# Reading a Loop Surface: A Seminar on One Designed Minibinder

Start with a histidine. It sits in a loop on the surface of our target, a phytocyanin domain-containing protein from the monkeyflower Erythranthe guttata, and its ring can offer both a flat face and polar nitrogens. Phytocyanins are plant blue copper proteins. The question today is what a small helical binder should place against this histidine and its neighbors. Structures and binding effects alike are computed with a model; nothing here is measured.

The target sequence: MALKKLVVVLLGVMLESNKVDATVWNVGDHGWTFDVQGWESGKNFMAGDTLVFNYKVGDHSVTIVNESNYKECIVPEDAIIYSSGHDEFVLNKGITYFTCGILGHCTAGMHIAPYAA

The starting binder: SEDEIDRAIIAIIDGILDEIQREMDEEGLENMPREQLEALLKRLAERLKILTRRREAAEARPNPNLEVIAALEASMARIQRMMRQIAYAIQAQ

Structure prediction before any mutation:
Amino acid sequence: MALKKLVVVLLGVMLESNKVDATVWNVGDHGWTFDVQGWESGKNFMAGDTLVFNYKVGDHSVTIVNESNYKECIVPEDAIIYSSGHDEFVLNKGITYFTCGILGHCTAGMHIAPYAA
Amino acid sequence: SEDEIDRAIIAIIDGILDEIQREMDEEGLENMPREQLEALLKRLAERLKILTRRREAAEARPNPNLEVIAALEASMARIQRMMRQIAYAIQAQ
Repeated sequence: MALKKLVVVLLGVMLESNKVDATVWNVGDHGWTFDVQGWESGKNFMAGDTLVFNYKVGDHSVTIVNESNYKECIVPEDAIIYSSGHDEFVLNKGITYFTCGILGHCTAGMHIAPYAA
Repeated sequence: SEDEIDRAIIAIIDGILDEIQREMDEEGLENMPREQLEALLKRLAERLKILTRRREAAEARPNPNLEVIAALEASMARIQRMMRQIAYAIQAQ
């Protein structure tokens, strides 16, 4: 009786520790669109989490830039631009700077900078 | 009907775009300070957001009206061209 209860408690603890698996986040309350600005605020991202950018092909794109280019909304000529309509990115520890590479969109609000612990 | 609502929205937004275009033409983009150019981008993006949502709704209807969808996309393309012109002007400063 006592041993079975101890085993159930230990299994419960081990199962709860496995609940810290990576999370998949759908970026934006309405997808990757002009109302996305500030979506990342107040969220607890972890390294290994996945961000999913959903949009109609042709409406937007996704690029990762450095902090300086993020602040200035510059997409360098050698940037890798994702435009599939469903782009997935695994977060590394720290801040990742995402913008839309379509001219004018970043300045108009298409940017997020999530921090992953 | 939803088609009539979409056509009314397009007409209203096209009128706003005409007004913004006149502002751009009369002042000249090269003469506008960066803050004013960024404000124009945000005004255009708000209209683009509205049209994008209407286009998505129009595409999702059981019997989509292709003429309405094409009209929505034409106004969206016009906004994109205006935003591109303004973005180039910002980069030139």

Our histidine is His105 of the target. Around it lie Leu103, Gly104, Thr107 and Ala108, with Phe34, Asp35, Lys56, Asp59 and His60 on nearby loops and Glu72 on a helix. The binder, 93 residues long, meets them with helices 2 and 3. At the start, its Arg34 pairs with target Glu72, Arg53 with Asp35, and Gln80 hydrogen-bonds to His105. Each variant is compared with the baseline, the best design so far.

1. The first variant is Q80L/A87I, both on binder helix 3. Gln80 hydrogen-bonds to target His105, and Ala87 packs against Leu103. The pair is a poorer predicted binder, so the starting design remains the baseline. The model gives no reliable placement for either new side chain. Leucine cannot make glutamine's hydrogen bond, which may contribute, but the two replacements are not separated here.

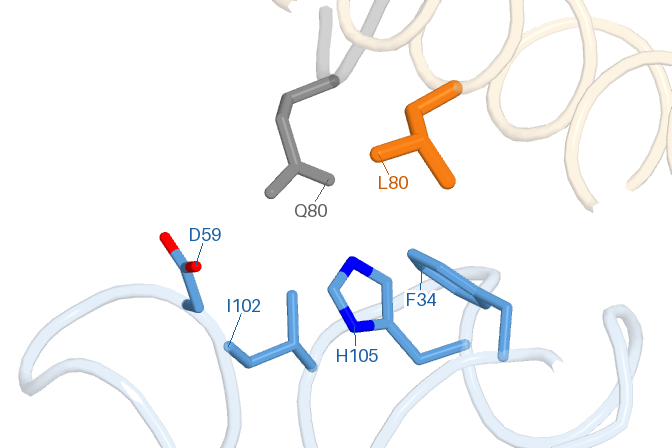
Close-up of Q80L, with the old side chain in gray, the new one in orange and target residues Phe34, Asp59, Ile102 and His105 in blue. The close-ups each come from a single predicted structure, whose polar contacts are dashed; a bond that most other predictions lack is treated as absent in the text.

2. Next comes E56R, on binder helix 2. Glu56 sits near target Asp59, negative beside negative, and arginine reverses that charge. Predicted binding is reduced, and the baseline stays put. On charge alone we might expect the opposite. The new side chain has no trustworthy modelled position, so the contacts leave this result unexplained.

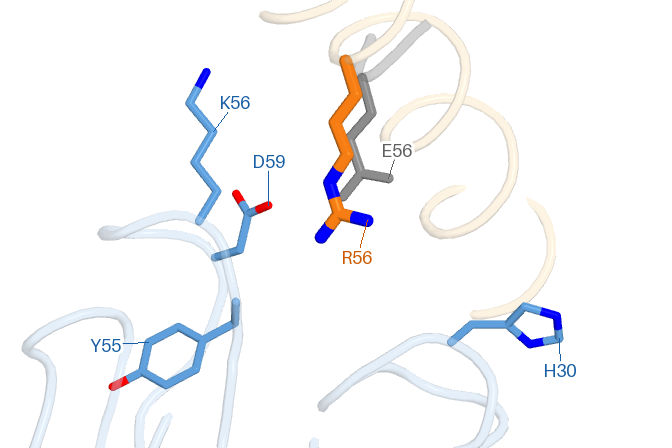
Close-up of E56R, with target residues His30, Tyr55, Lys56 and Asp59.

3. Now T52F/E56R, again on the starting design. Thr52, one helical turn before position 56, makes only slight contact with target Asp59; Glu56 is the same acid as before. The result is a large predicted gain, and this double variant becomes the baseline. The binder shifts. Phe52 now packs among Phe34, Asp59, His60 and His105, while Arg56 forms a salt bridge with Asp59, despite lying near the like-charged Lys56. Gln80 now bonds to the backbone of Leu103. Since E56R alone is predicted to hurt, the gain depends on having Phe52 present, probably through its broad aromatic surface. T52F alone is untested, so the two may work together.

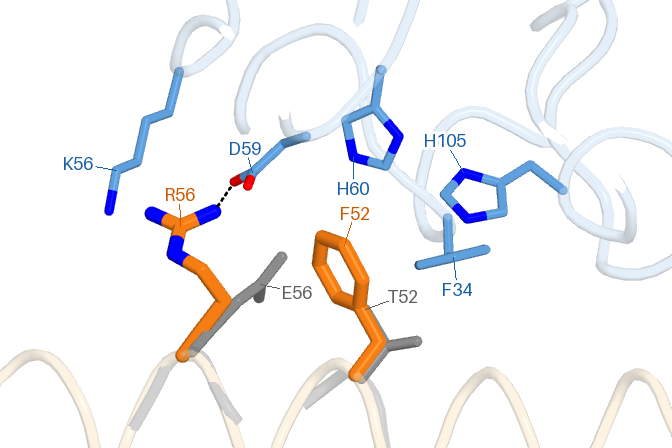
Close-up of T52F/E56R, with the old binder laid onto the new pose and target residues Phe34, Lys56, Asp59, His60 and His105.

4. F52L trims that phenylalanine, which touches Phe34, Asp59, His60 and His105, to a smaller aliphatic side chain. The change is expected to hurt, and Phe52 is kept. Leu52 still reaches Phe34 and Asp59 but loses both histidines. The pose shifts too: Leu41 regains Gly104 and Thr107, while Ala45 loses Thr107 and Ala108. Leucine's smaller, non-aromatic surface is a likely reason.

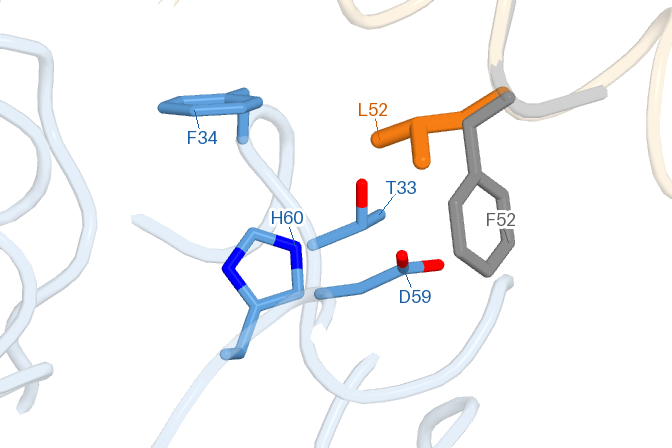
Close-up of F52L, with the old binder laid onto the new pose and target residues Thr33, Phe34, Asp59 and His60.

5. L48Q/E59T changes two more positions on helix 2. Leu48 packs on target Gly104, and Glu59 holds a salt bridge with Lys56. Together the replacements bring a large predicted loss, leaving the baseline unchanged. Neither new side chain is placed with confidence. One replacement removes a greasy surface and the other a negative charge, so either could plausibly cost binding; this variant cannot say which matters more.

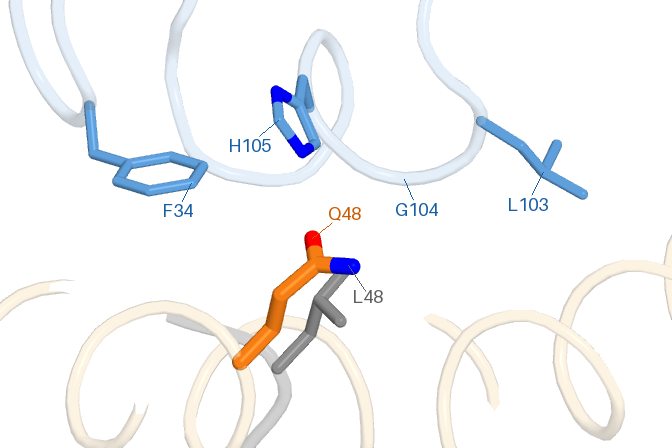
Close-up of L48Q, with target residues Phe34, Leu103, Gly104 and His105.

6. Q80E is a subtle swap: similar size, but a negative charge in place of a neutral amide. Gln80 packs on Leu103 and hydrogen-bonds to its backbone. Predicted binding is greatly reduced, and Gln80 stays. Glu80 keeps only faint contact with Leu103 and His105. The likely reason is that its charge is a poor substitute for the neutral amide here.

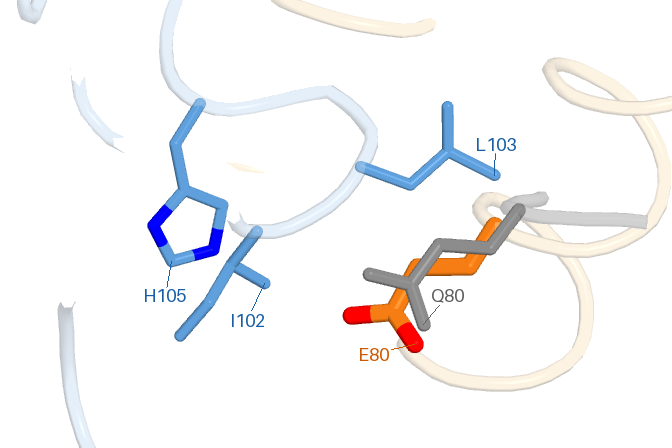
Close-up of Q80E, with target residues Ile102, Leu103 and His105.

7. K49A/R53H addresses two basic residues on helix 2. Lys49 packs on target Phe34, and Arg53 forms a salt bridge with Asp35. As a pair, the replacements make a much poorer predicted binder, and the baseline holds. Neither Ala49 nor His53 keeps a steady contact with the target, and Phe52 loses His105. Losing both the packing and the charge pair probably hurts, though the shares are unknown.

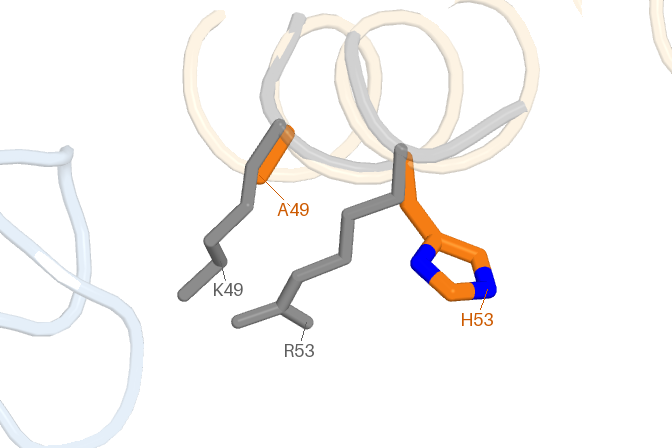
Close-up of K49A/R53H, with the old binder laid onto the new pose and no target residue close enough to be drawn.

8. A45R puts a long, charged side chain where a small alanine packs on target Thr107 and Ala108. A large predicted loss follows, so alanine stays. The model cannot settle on a position for Arg45. Its length and charge may be hard to fit against this small-residue surface.

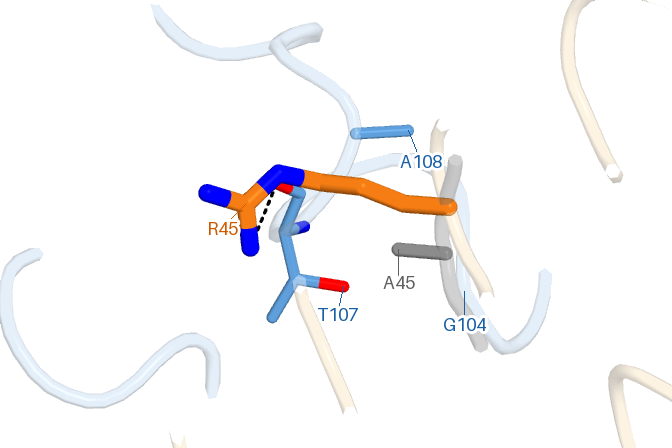
Close-up of A45R, with target residues Gly104, Thr107 and Ala108.

9. F52Q returns to the phenylalanine lying against Phe34, Asp59, His60 and His105, and exchanges it for a polar amide. This is expected to hurt badly, and Phe52 remains in the baseline. The binder adopts a different pose, in which Gln52 hydrogen-bonds to the backbone of target Glu72. That one bond probably does not repay the lost aromatic packing.

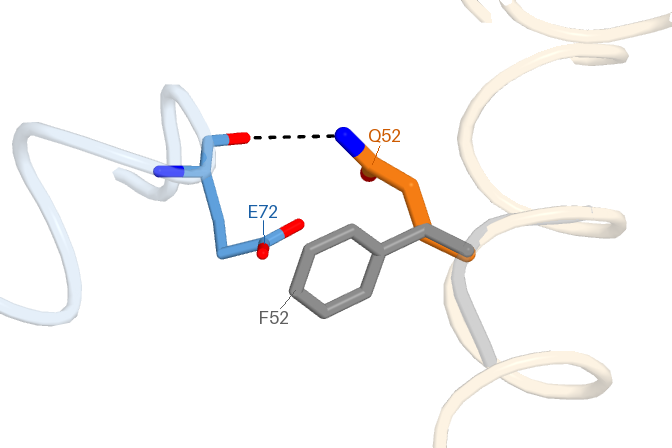
Close-up of F52Q, with the old binder laid onto the new pose and target residue Glu72.

10. A45Y tests a large aromatic ring at the alanine beside Thr107 and Ala108. Predicted binding falls sharply, and the baseline is retained. Tyr45 touches the same two residues, so the local contacts look intact. Elsewhere, however, Arg34 loses its salt bridge with Glu72, Leu48 loses Gly104 and Phe52 loses His105. A new Glu73 salt bridge with Lys56 does not appear to compensate. Tyrosine's bulk may disturb the surrounding fit.

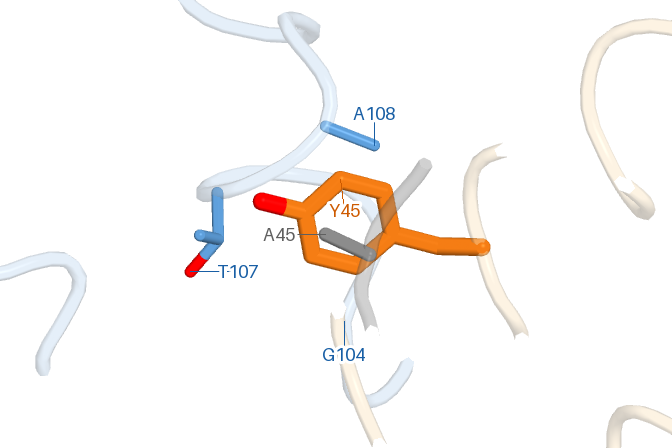
Close-up of A45Y, with target residues Gly104, Thr107 and Ala108.

11. A45I offers the same spot a mid-sized, purely greasy side chain in place of the alanine on Thr107 and Ala108. Predicted binding is essentially unchanged, and the alanine version stays as the baseline. Ile45 adds Gly104 to its contacts, and Lys49 gains a salt bridge with Asp35, but Arg34 again loses Glu72 and Phe52 loses His105. The extra packing may roughly offset those losses.

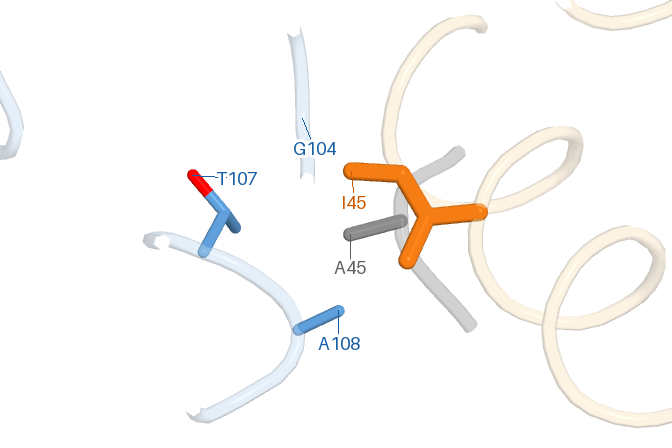
Close-up of A45I, with target residues Gly104, Thr107 and Ala108.

12. Q80V replaces the glutamine that packs on Leu103 and bonds to its backbone with a compact, nonpolar residue. The variant is a far poorer predicted binder, and Gln80 is kept. Val80 still packs on Leu103, but the hydrogen bond is gone. Lys49 gains Asp35 and Ala108, while Glu59 loses Lys56. The missing polar partner is the likeliest reason.

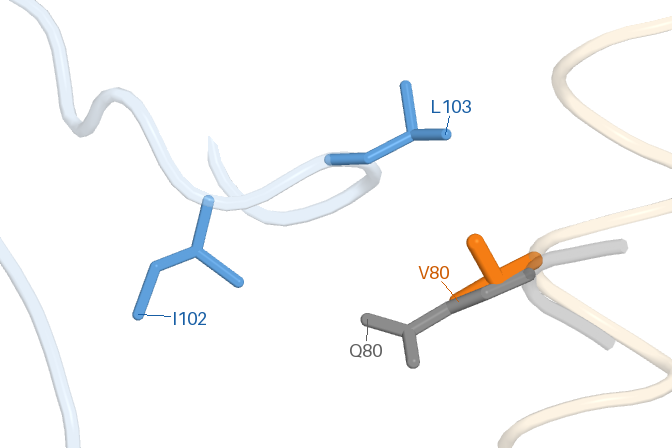
Close-up of Q80V, with target residues Ile102 and Leu103.

13. A87M lengthens a helix 3 residue that, in the present baseline, has no steady target contact. Predicted binding is improved, and Met87 joins Phe52 and Arg56 in the new baseline. It packs on target Cys73, and nearby Gln91 now touches Ile74. Lys49 also gains Asp35 and Ala108, while Glu59 loses its salt bridge with Lys56. Methionine's longer greasy side chain probably helps by reaching a surface that alanine misses.

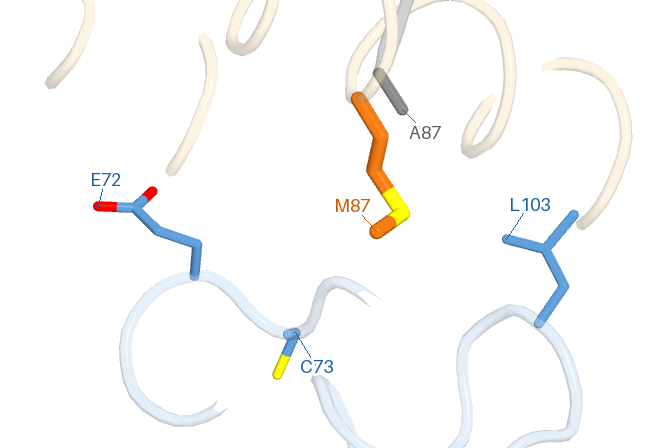
Close-up of A87M, with target residues Glu72, Cys73 and Leu103.

14. K49L/R84L removes two positive charges. Lys49 now packs on Phe34 and Ala108 and pairs with Asp35; Arg84 packs on Leu103. The double variant carries a large predicted loss, and the baseline stands. Leu49 keeps Phe34 only, while Leu84 still packs on Leu103. Met87 loses Cys73, although Glu59 regains Lys56. The lost charge pair with Asp35 is a plausible cause, but R84L is not tested separately.

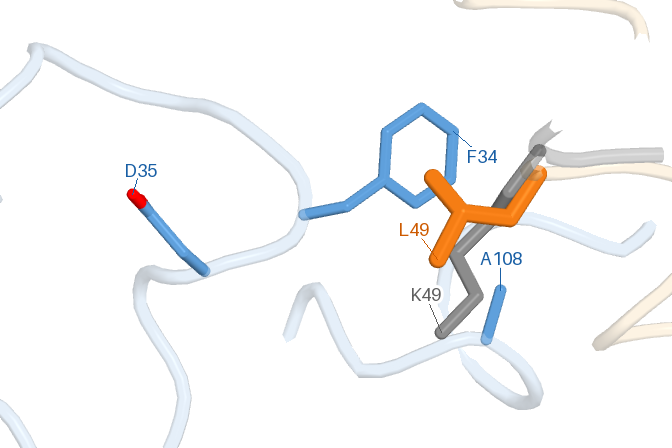
Close-up of K49L, with target residues Phe34, Asp35 and Ala108.

15. E19R/L66R lies away from the interface, on helices 1 and 3, where neither original residue steadily touches the target. Predicted binding is about the same, and the baseline is not replaced. The new arginines make no steady contact either, which fits the flat result. Met87 does lose its contact with Cys73, yet no clear penalty follows.

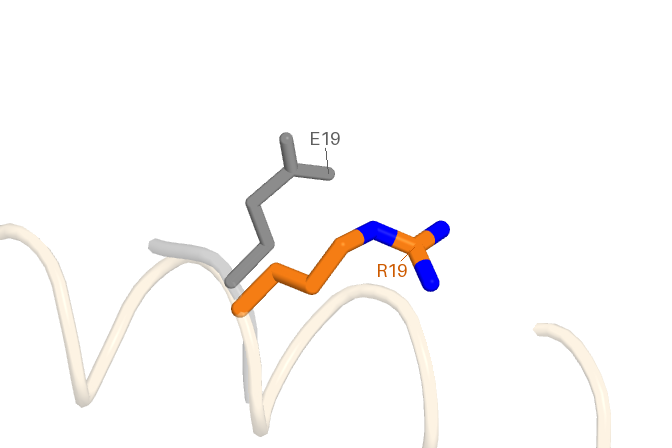
Close-up of E19R, with no target residue close enough to be drawn.

16. L48F/K49E alters neighbors on helix 2: Leu48, which packs on Gly104, and Lys49, which touches Phe34 and Ala108 and pairs with Asp35. It is expected to hurt severely, so both originals stay. Neither replacement has a dependable modelled position. Glutamate would bring a negative charge toward Asp35, a likely problem, but the larger Phe48 could also contribute.

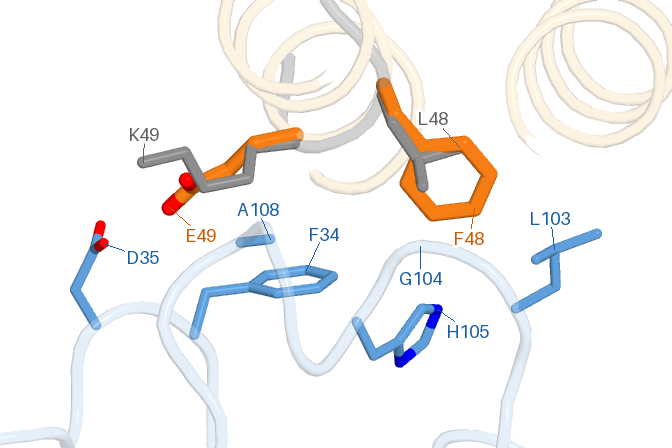
Close-up of K49E/L48F, with the variant laid onto the earlier design's pose and target residues Phe34, Asp35, Leu103, Gly104, His105 and Ala108.

17. R34H/K49F changes the arginine paired with Glu72 and the lysine that packs on Phe34 and Ala108 and pairs with Asp35. A steep predicted loss results, and the baseline is unchanged. His34 keeps a hydrogen bond to Glu72, and Phe49 packs on Phe34, but the Asp35 salt bridge and the Ala108 contact vanish. Aromatic packing probably cannot replace lysine's charge, though R34H may share the blame.

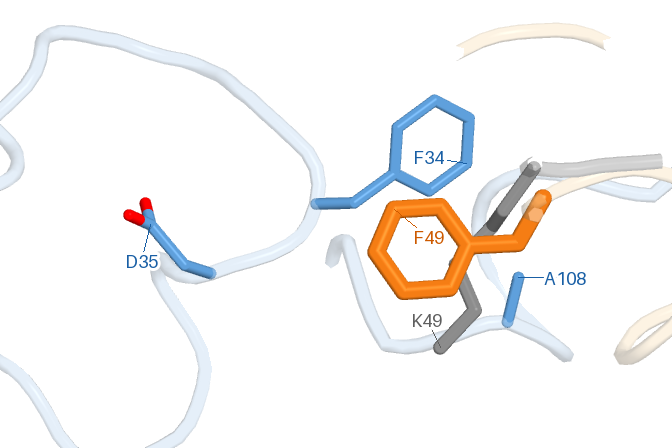
Close-up of K49F, with target residues Phe34, Asp35 and Ala108.

The overall best is therefore the starting design with T52F, E56R and A87M, a far better predicted binder than the original.

The final sequence: SEDEIDRAIIAIIDGILDEIQREMDEEGLENMPREQLEALLKRLAERLKILFRRRRAAEARPNPNLEVIAALEASMARIQRMMRQIMYAIQAQ

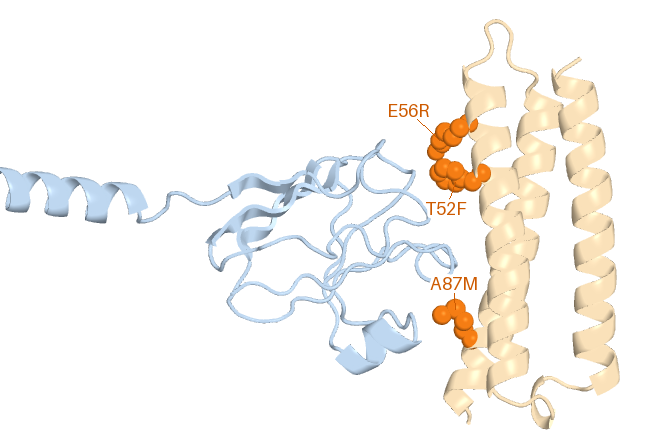
The whole final complex, with the target in pale blue, the binder in pale orange and the side chains that differ from the start as orange spheres.

So what does this target want? The predictions favor a broad aromatic side chain at binder position 52, against Phe34, Asp59, His60 and His105; leucine is poorer there and glutamine much poorer. Beside it, Arg56 suits Asp59, but only in company with Phe52, since alone it is predicted to hurt.

Position 80 calls for a neutral, polar glutamine that can both pack on Leu103 and bond to its backbone. Glutamate and valine each fall well short. Position 45 favors a small or modest greasy residue near Thr107 and Ala108: alanine and isoleucine are about equal, while arginine and tyrosine are strongly disfavored. At position 87, methionine's reach toward Cys73 is favored over alanine, though that contact alone does not set the outcome.

Other lessons are less certain because edits came together. Keeping Lys49 near Phe34 and Asp35 looks wise: alanine, leucine, glutamate and phenylalanine all appear in much poorer predicted variants, but always with a second replacement. Leu48 by Gly104 and Arg34 opposite Glu72 also seem worth keeping, on similarly shared evidence. The things to avoid are losing the aromatic face at 52, losing the polar partner at 80, and crowding position 45. A preserved contact is no guarantee, either: Tyr45 and Val80 both keep local packing, and both are predicted to bind far less well.